# Mutating a minibinder against a CorA family transporter

Target, from a *Streptomyces xiaopingdaonensis* CorA family divalent cation transporter: MIEECTLYRAEGPAEHPQDAGEALRRARETADAFLWVALHEPTPEEFARATAGFGLHPLAVEDALRAHQRPKLEVYADALFLVLKPVAYEEGEVSTGELMAFVGDSFAVTVEHGARA

Starting minibinder, 67 residues: STVRALRLRIDGRSLYAIVVRGKKLRVLFADDNGNVELFEADNDDDDDDDEIIEKVRKLGKKFVKSQ

Predicted complex (target, then binder):
């Protein structure tokens, strides 16, 4: 599911657009805007819909949807792809989550998998 | 604009900072606990790498305190 969709502007308040693809076009056109899309345990269909037109590298998308990756940082032509393995300790239980981020010059897409309190 | 990844240690916490430099300085922080937050600062085109890193560290302190 989409947990966050925020368009940051150099001037004026941030926006919360309903359509991430249109927001990305606006961010690229104005050159002073940046879009953050945060996804929590997205299905492949939800991910594809939220990131349509972002041009994300297919192999990184596969990793982000499959999960269970080792920590890594990869450089693609249009974006960085980062995998982190957060560790949480709550009520005597240790859990490992997974955070992935695609970061380009006008956007960030974060994908979270795993347990949260 | 440029995109860089930094690893930082702030107040005993390890975190990543993904720095996007454009008309604004935008930094996505992520820590080992799964916290993620984006911060902004003014970008001065004349800032060198040390000045950018110092701005990033200041934002990182805010990130850590906000958790």
């Amino acid at each position: 599911m989409i947990e966050e969709c925020t368009l940051y502007r150099a001037e004026g308040p941030a926006e919360h657009p309903q359509d991430a693809g249109e927001a990305l076009r606006r961010a690229r056109e104005t050159a002073d805007a940046f879009l953050w899309v945060a996804l929590h345990e997205p299905t492949p269909e939800e991910f594809a819909r939220a990131t349509a037109g972002f041009g994300l590298h297919p192999l990184a998308v596969e990793d982000a949807l499959r999960a269970h990756q080792r920590p890594k940082l990869e450089v693609y032509a249009d974006a960085l792809f980062l995998v982190l393995k957060p560790v949480a300790y709550e009520e005597g239980e240790v859990s490992t989550g997974e955070l992935m981020a695609f970061v380009g010059d006008s956007f960030a897409v974060t994908v979270e998998h795993g347990a949260r309190a | 604009s440029t995109v860089r990844a930094l690893r930082l240690r702030i107040d005993g916490r390890s975190l990543y900072a993904i720095v996007v430099r454009g008309k604004k300085l935008r930094v996505l922080f992520a820590d080992d606990n799964g916290n993620v937050e984006l911060f902004e600062a003014d970008n001065d085109d004349d800032d060198d790498d040390d000045e950018i890193i110092e701005k990033v560290r200041k934002l990182g302190k805010k990130f850590v305190k906000s958790q």

The site was a largely hydrophobic face of the target's strands, including Tyr8, Phe34, Trp36, Leu82 and Val103, bordered by loops carrying Asp32 and Asp105. Four binder strands lay against it. All structures and outcomes here were computed rather than measured, and may not reflect real binding.

## The contacts around target Asp32 and Val87

The first mutant had glycine in place of binder Lys23 and aspartate in place of Glu40, which had rested against target Asp32 and Tyr8, respectively. In the prediction, it looked like a far worse binder than the starting design, which remained the running best. It could not be placed reliably on the target. Glycine may have loosened the loop, but the two mutations were not separated.

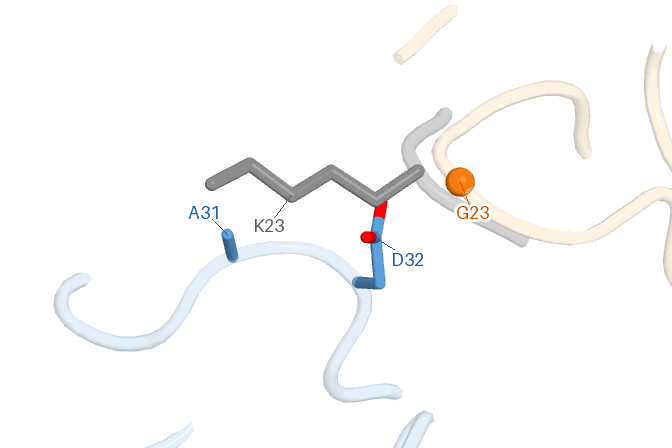
Glycine (orange) in place of binder Lys23 (gray), with target Ala31 and Asp32 in blue. The close-ups each come from a single predicted structure, whose polar contacts are dashed; only those that persist from model to model count as bonds in the text.

Next came arginine in place of binder Gly22, a loop residue with no lasting target contact. With this mutation, the binder was predicted to outperform the running best, and it was carried forward. Arg22 lay against target Asp105 and hydrogen-bonded to Ser106 and the backbones of Ala33 and Asp105, while binder Lys24 left target Ala10. A long, positive hydrogen-bond donor probably suited this acidic rim.

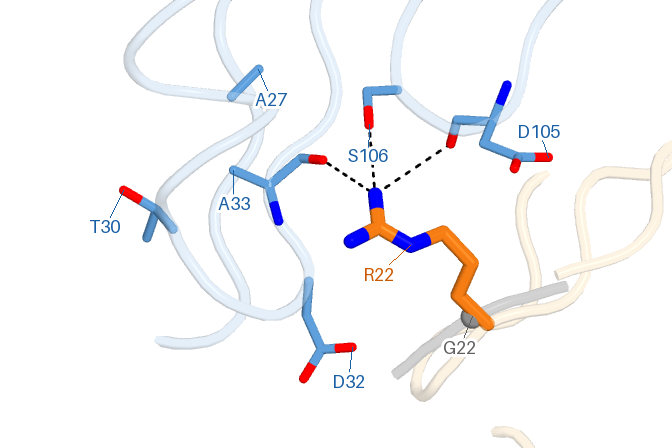
Arginine in place of binder Gly22, with target Asp32, Ala33, Asp105 and Ser106.

Glutamate in place of binder Asp32 was paired with tyrosine in place of Asn33. The aspartate had made a backbone-to-backbone hydrogen bond with target Val87, and the asparagine had grazed target Pro86 and Val87. Predicted binding was judged better than that of the running best, and both mutations were kept. The backbone bond persisted, and Tyr33 added only a glancing contact with target Ala117, so the contacts did little to explain the gain.

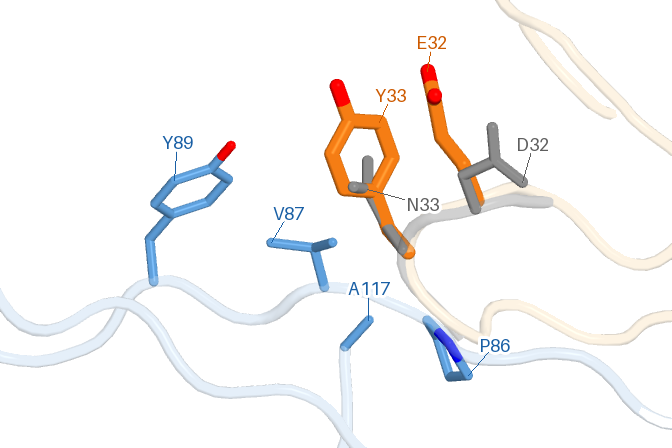
Glutamate and tyrosine in place of binder Asp32 and Asn33, with target Pro86, Val87, Tyr89 and Ala117.

Glycine then went back in place of binder Arg22, which had touched target Asp32, Ala33, Asp105 and Ser106. The reversion shifted predicted binding unfavorably. Gly22 only brushed target Asp32, and binder Lys24 and Arg26 lost contacts with that residue too, suggesting that the arginine also steadied its neighbors.

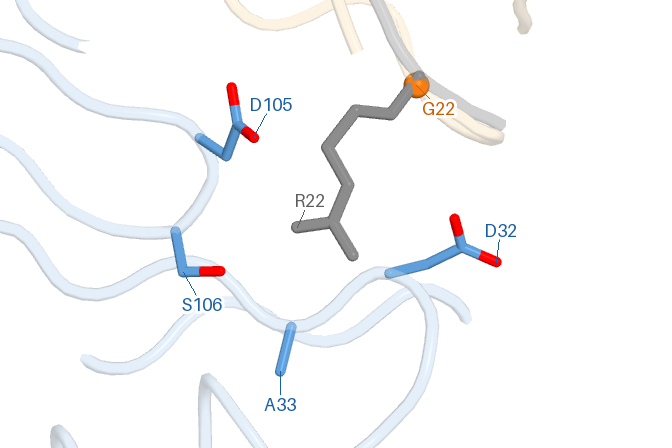
Glycine in place of binder Arg22, with target Asp32, Ala33, Asp105 and Ser106.

The same reversion at the acidic rim was combined with asparagine in place of binder Tyr33, which had skimmed target Pro86, Val87 and Ala117. There was reason to expect much weaker binding. Gly22 held no steady contact, and Asn33 grazed only target Pro86 and Val87. The larger drop than with Gly22 alone implied that Tyr33 contributed despite its faint contacts.

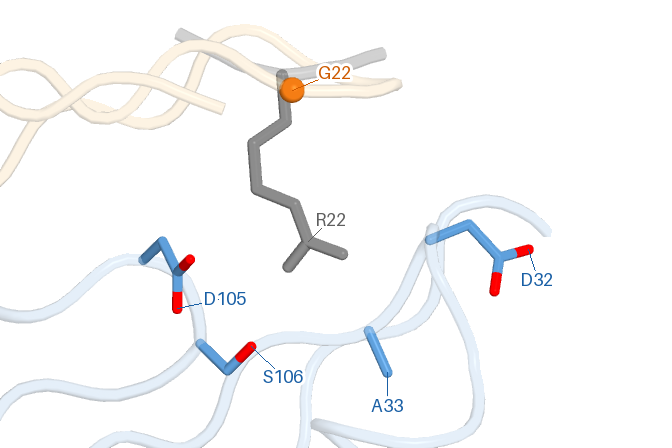
Glycine in place of binder Arg22 in the double mutant, with target Asp32, Ala33, Asp105 and Ser106.

## The strand face and its borders

The next mutant carried aspartate in place of binder Ala30, which had brushed target Leu84 and Leu99, and tryptophan in place of binder Leu38, which had sat against target Tyr8, Phe34 and Trp36. As modelled, it looked like a far worse binder than the running best. No dependable complex emerged. Either a charge beside leucines or excess bulk among the aromatic rings could have been responsible.

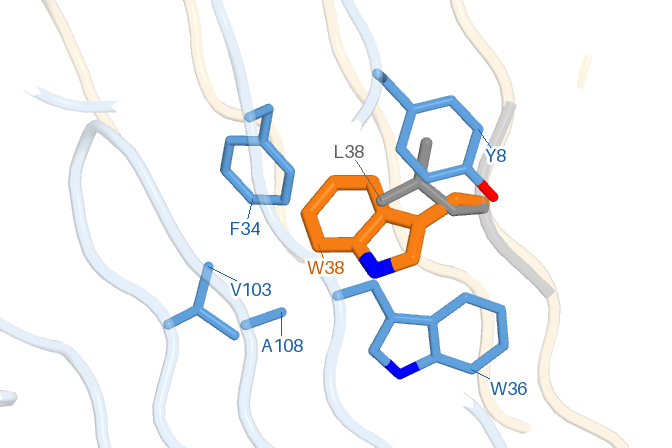
Tryptophan in place of binder Leu38, overlaid on the earlier pose, with target Tyr8, Phe34 and Trp36.

Histidine was tried in place of binder Tyr33, lightly in touch with target Pro86, Val87 and Ala117. With histidine there, the binder roughly matched the running best in predicted binding, and tyrosine stayed. His33 hydrogen-bonded to the backbone of target Val87. An aromatic ring, which both residues have and asparagine lacks, may have been what mattered.

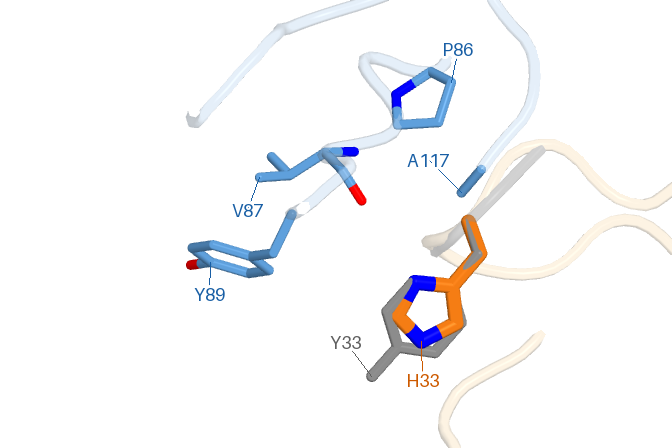
Histidine in place of binder Tyr33, with target Pro86, Val87, Tyr89 and Ala117.

Histidine in place of binder Ile18 came with isoleucine in place of Glu32. Ile18 had nestled against target Leu80, Leu82 and Val103, while Glu32 held the backbone bond to target Val87. Against the running best, computed binding was judged far worse. Both positions kept their partners, but binder Ala5 lost target Leu73 and binder Arg22 lost target Asp32. A polar ring in a hydrophobic patch seemed the likelier cause, though it was not tested alone.

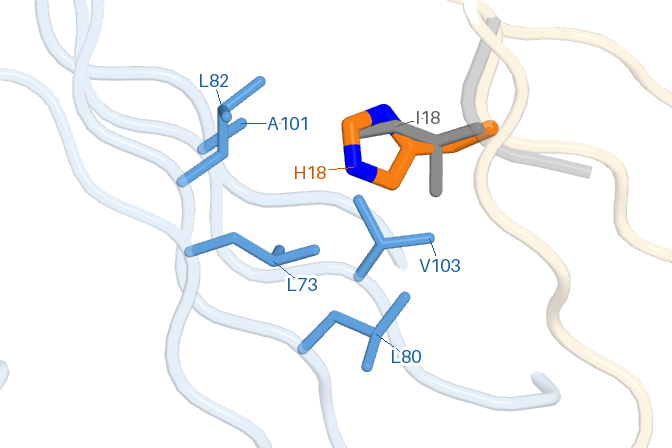
Histidine in place of binder Ile18, with target Leu73, Leu80, Leu82 and Val103.

## In and around the target's aromatic patch

Alanine went in place of binder Lys23, and tryptophan in place of Arg26. Both old residues had touched and hydrogen-bonded with target Asp32; Arg26 had also formed a salt bridge with it and leaned on target Phe34. Placed in the running best, the pair produced a large favorable shift in predicted binding, and both were carried forward.

Ala23 met target Ala31, Trp26 lay against target Tyr8, Ala33 and Phe34, and binder Lys24 regained target Ala10. The salt bridge and several hydrogen bonds disappeared. Burying more nonpolar surface probably outweighed these losses, although neither mutation could be credited alone.

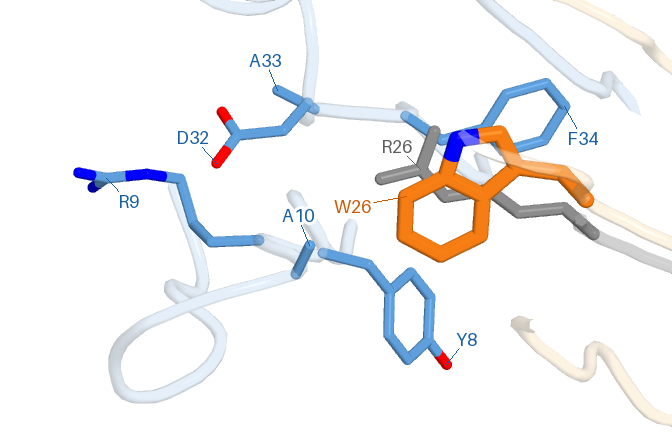
Tryptophan in place of binder Arg26, with target Tyr8, Asp32, Ala33 and Phe34.

Phenylalanine in place of binder Leu38, on target Tyr8, Phe34 and Trp36, was paired with methionine in place of binder Glu40, now just grazing target Ala10. The pair was expected to make binding weaker. Phe38 kept all the aromatic partners and Met40 settled against target Ala10, so the contacts offered no clear explanation. A rigid ring may have fitted less well than leucine.

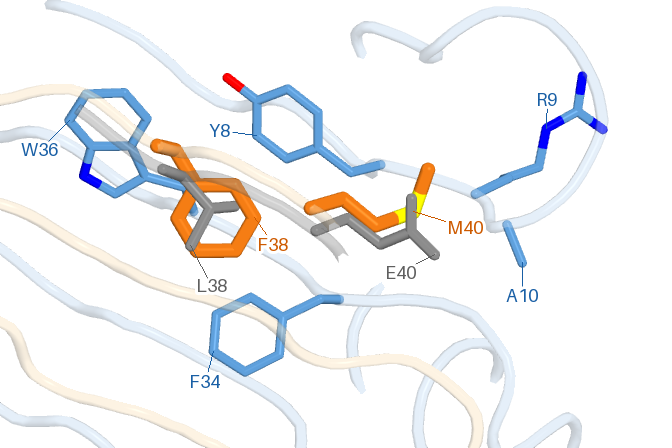
Phenylalanine and methionine in place of binder Leu38 and Glu40, with target Tyr8, Ala10, Phe34 and Trp36.

Another mutant had serine in place of binder Val20, which had touched target Phe34 and Asp105, and aspartate in place of binder Leu38 on the aromatic patch. It looked like a far worse binder in the prediction. Its position on the target was uncertain. Both mutations removed nonpolar cover from target Phe34, and burying a carboxylate would probably have been costly.

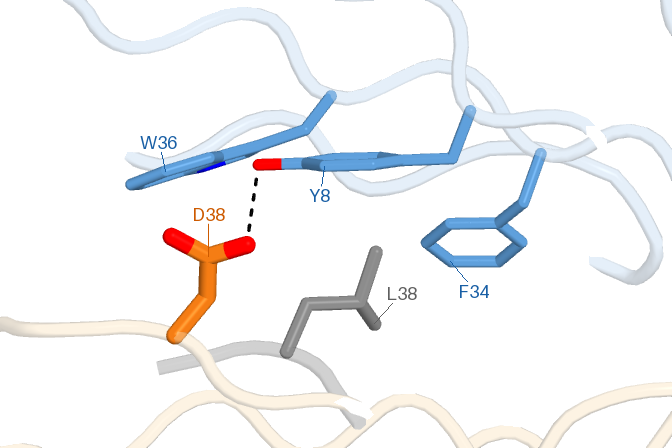
Aspartate in place of binder Leu38, with target Tyr8, Phe34 and Trp36.

Alanine in place of binder Leu28 accompanied phenylalanine in place of Tyr33. Leu28 had pressed on target Trp36, and Tyr33 had skimmed target Pro86, Val87 and Tyr89. With these mutations, the binder was predicted to underperform the running best by a wide margin. No trustworthy arrangement was found. Since position 33 had tolerated histidine, lost packing on target Trp36 was the stronger suspect.

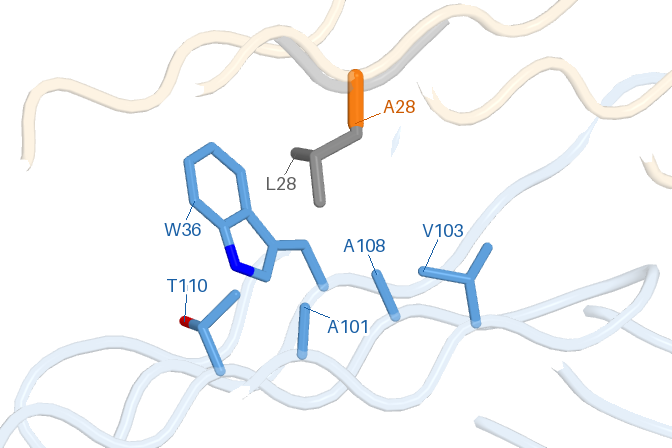
Alanine in place of binder Leu28, overlaid on the earlier pose, with target Trp36, Ala101 and Val103.

Glutamate was put in place of both binder Asp11, which had no steady partner, and binder Ala23, which touched target Ala31. Predicted binding was judged worse than that of the running best. The contacts were unchanged, but Glu23 may have been repelled by nearby target Asp32.

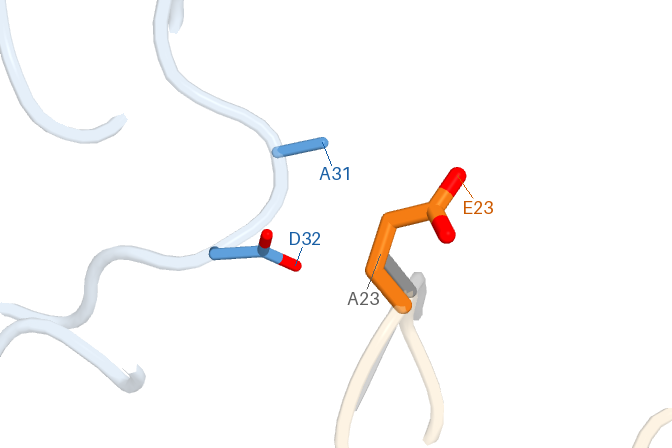
Glutamate in place of binder Ala23, with target Ala31 and Asp32.

Isoleucine in place of binder Val36, which lay on target Trp36 and Leu99, came with tyrosine in place of binder Leu38 on the aromatic patch. Together they shifted modelled binding very unfavorably. Both kept their partners and Ile36 also reached target Thr110, but among other rearrangements, binder Trp26 lost target Tyr8 and binder Ala23 lost target Ala31. The added bulk may have displaced neighboring contacts.

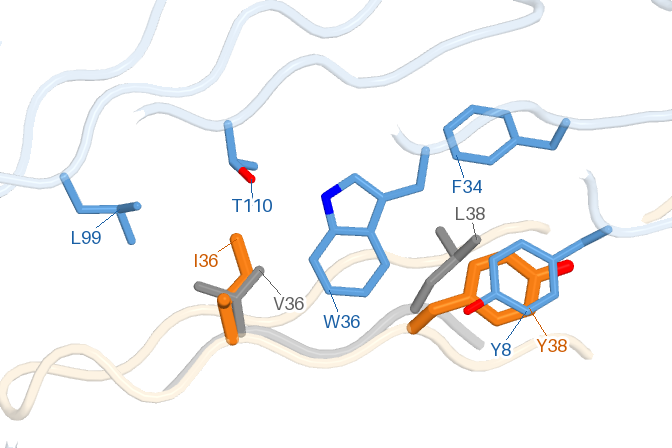
Isoleucine and tyrosine in place of binder Val36 and Leu38, with target Tyr8, Phe34, Trp36, Leu99 and Thr110.

Serine in place of binder Ala23, beside target Ala31, was combined with proline in place of binder Leu38, on the target's aromatic rings. There was reason to expect far weaker binding. Ser23 hydrogen-bonded to the backbone of target Ala31, but Pro38 missed target Phe34, and binder Leu28 lost target Trp36. Proline lacks a backbone NH and may have distorted the strand.

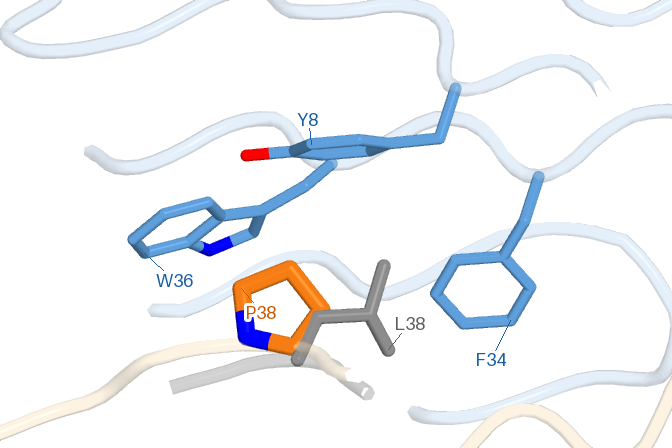
Proline in place of binder Leu38, with target Tyr8, Phe34 and Trp36.

## The surface at target Leu82 and Leu84

Lysine went in place of binder Tyr16, which had covered target Leu82 and Leu84, and glutamate in place of binder Asp31, which had grazed the latter. Computationally, this looked like a far worse binder than the running best. The complex could not be modelled with confidence. Trading a ring for a charge over the leucines was a plausible cause, though not an isolated one.

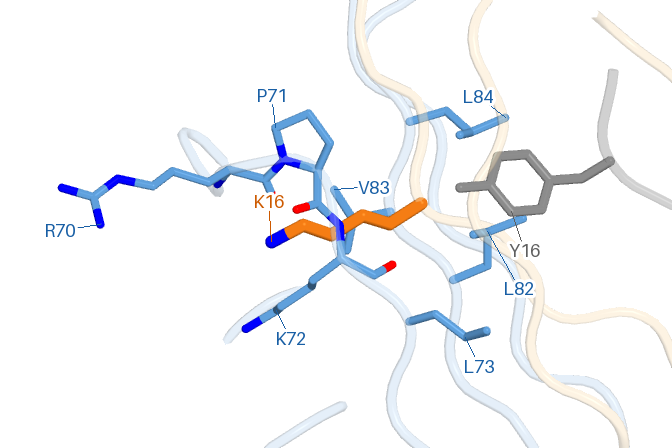
Lysine in place of binder Tyr16, overlaid on the earlier pose, with target Lys72, Leu73, Leu82 and Leu84.

## The whole interface

The best design overall carried Arg22, Ala23, Trp26, Glu32 and Tyr33. It had a confidently modelled interface and was predicted to bind far better than the start.

Final sequence: STVRALRLRIDGRSLYAIVVRRAKLWVLFADEYGNVELFEADNDDDDDDDEIIEKVRKLGKKFVKSQ

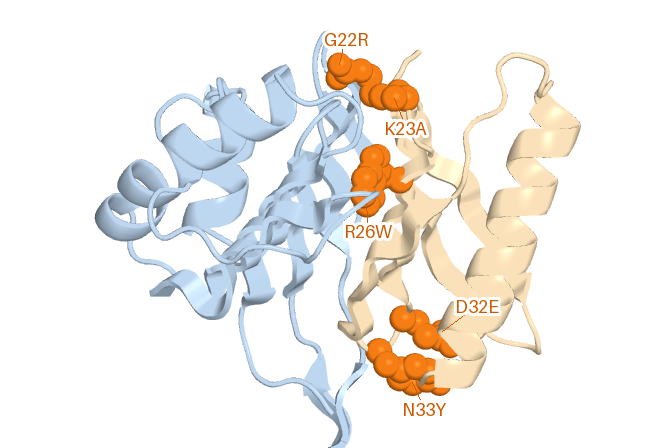
The final complex, with the target pale blue, the binder pale orange and the mutated side chains as orange spheres.

The predictions favored a hydrophobic binder face: Leu28, Val36 and Leu38 over target Trp36, Val20 and Trp26 against target Phe34, and Tyr16 and Ile18 on the patch around target Leu82. In the binder's loops, they favored arginine at 22 beside target Asp105 and Ser106, alanine at 23 alongside Trp26, and tyrosine or histidine at 33, with position 32 keeping its backbone bond to target Val87.

They disfavored mutants that put polar or charged side chains on the hydrophobic face, shortened binder Leu28, or brought an acid near target Asp32. Every mutant that replaced binder Leu38, whether with an aromatic residue, aspartate or proline, was predicted to bind worse, although each also carried a second mutation.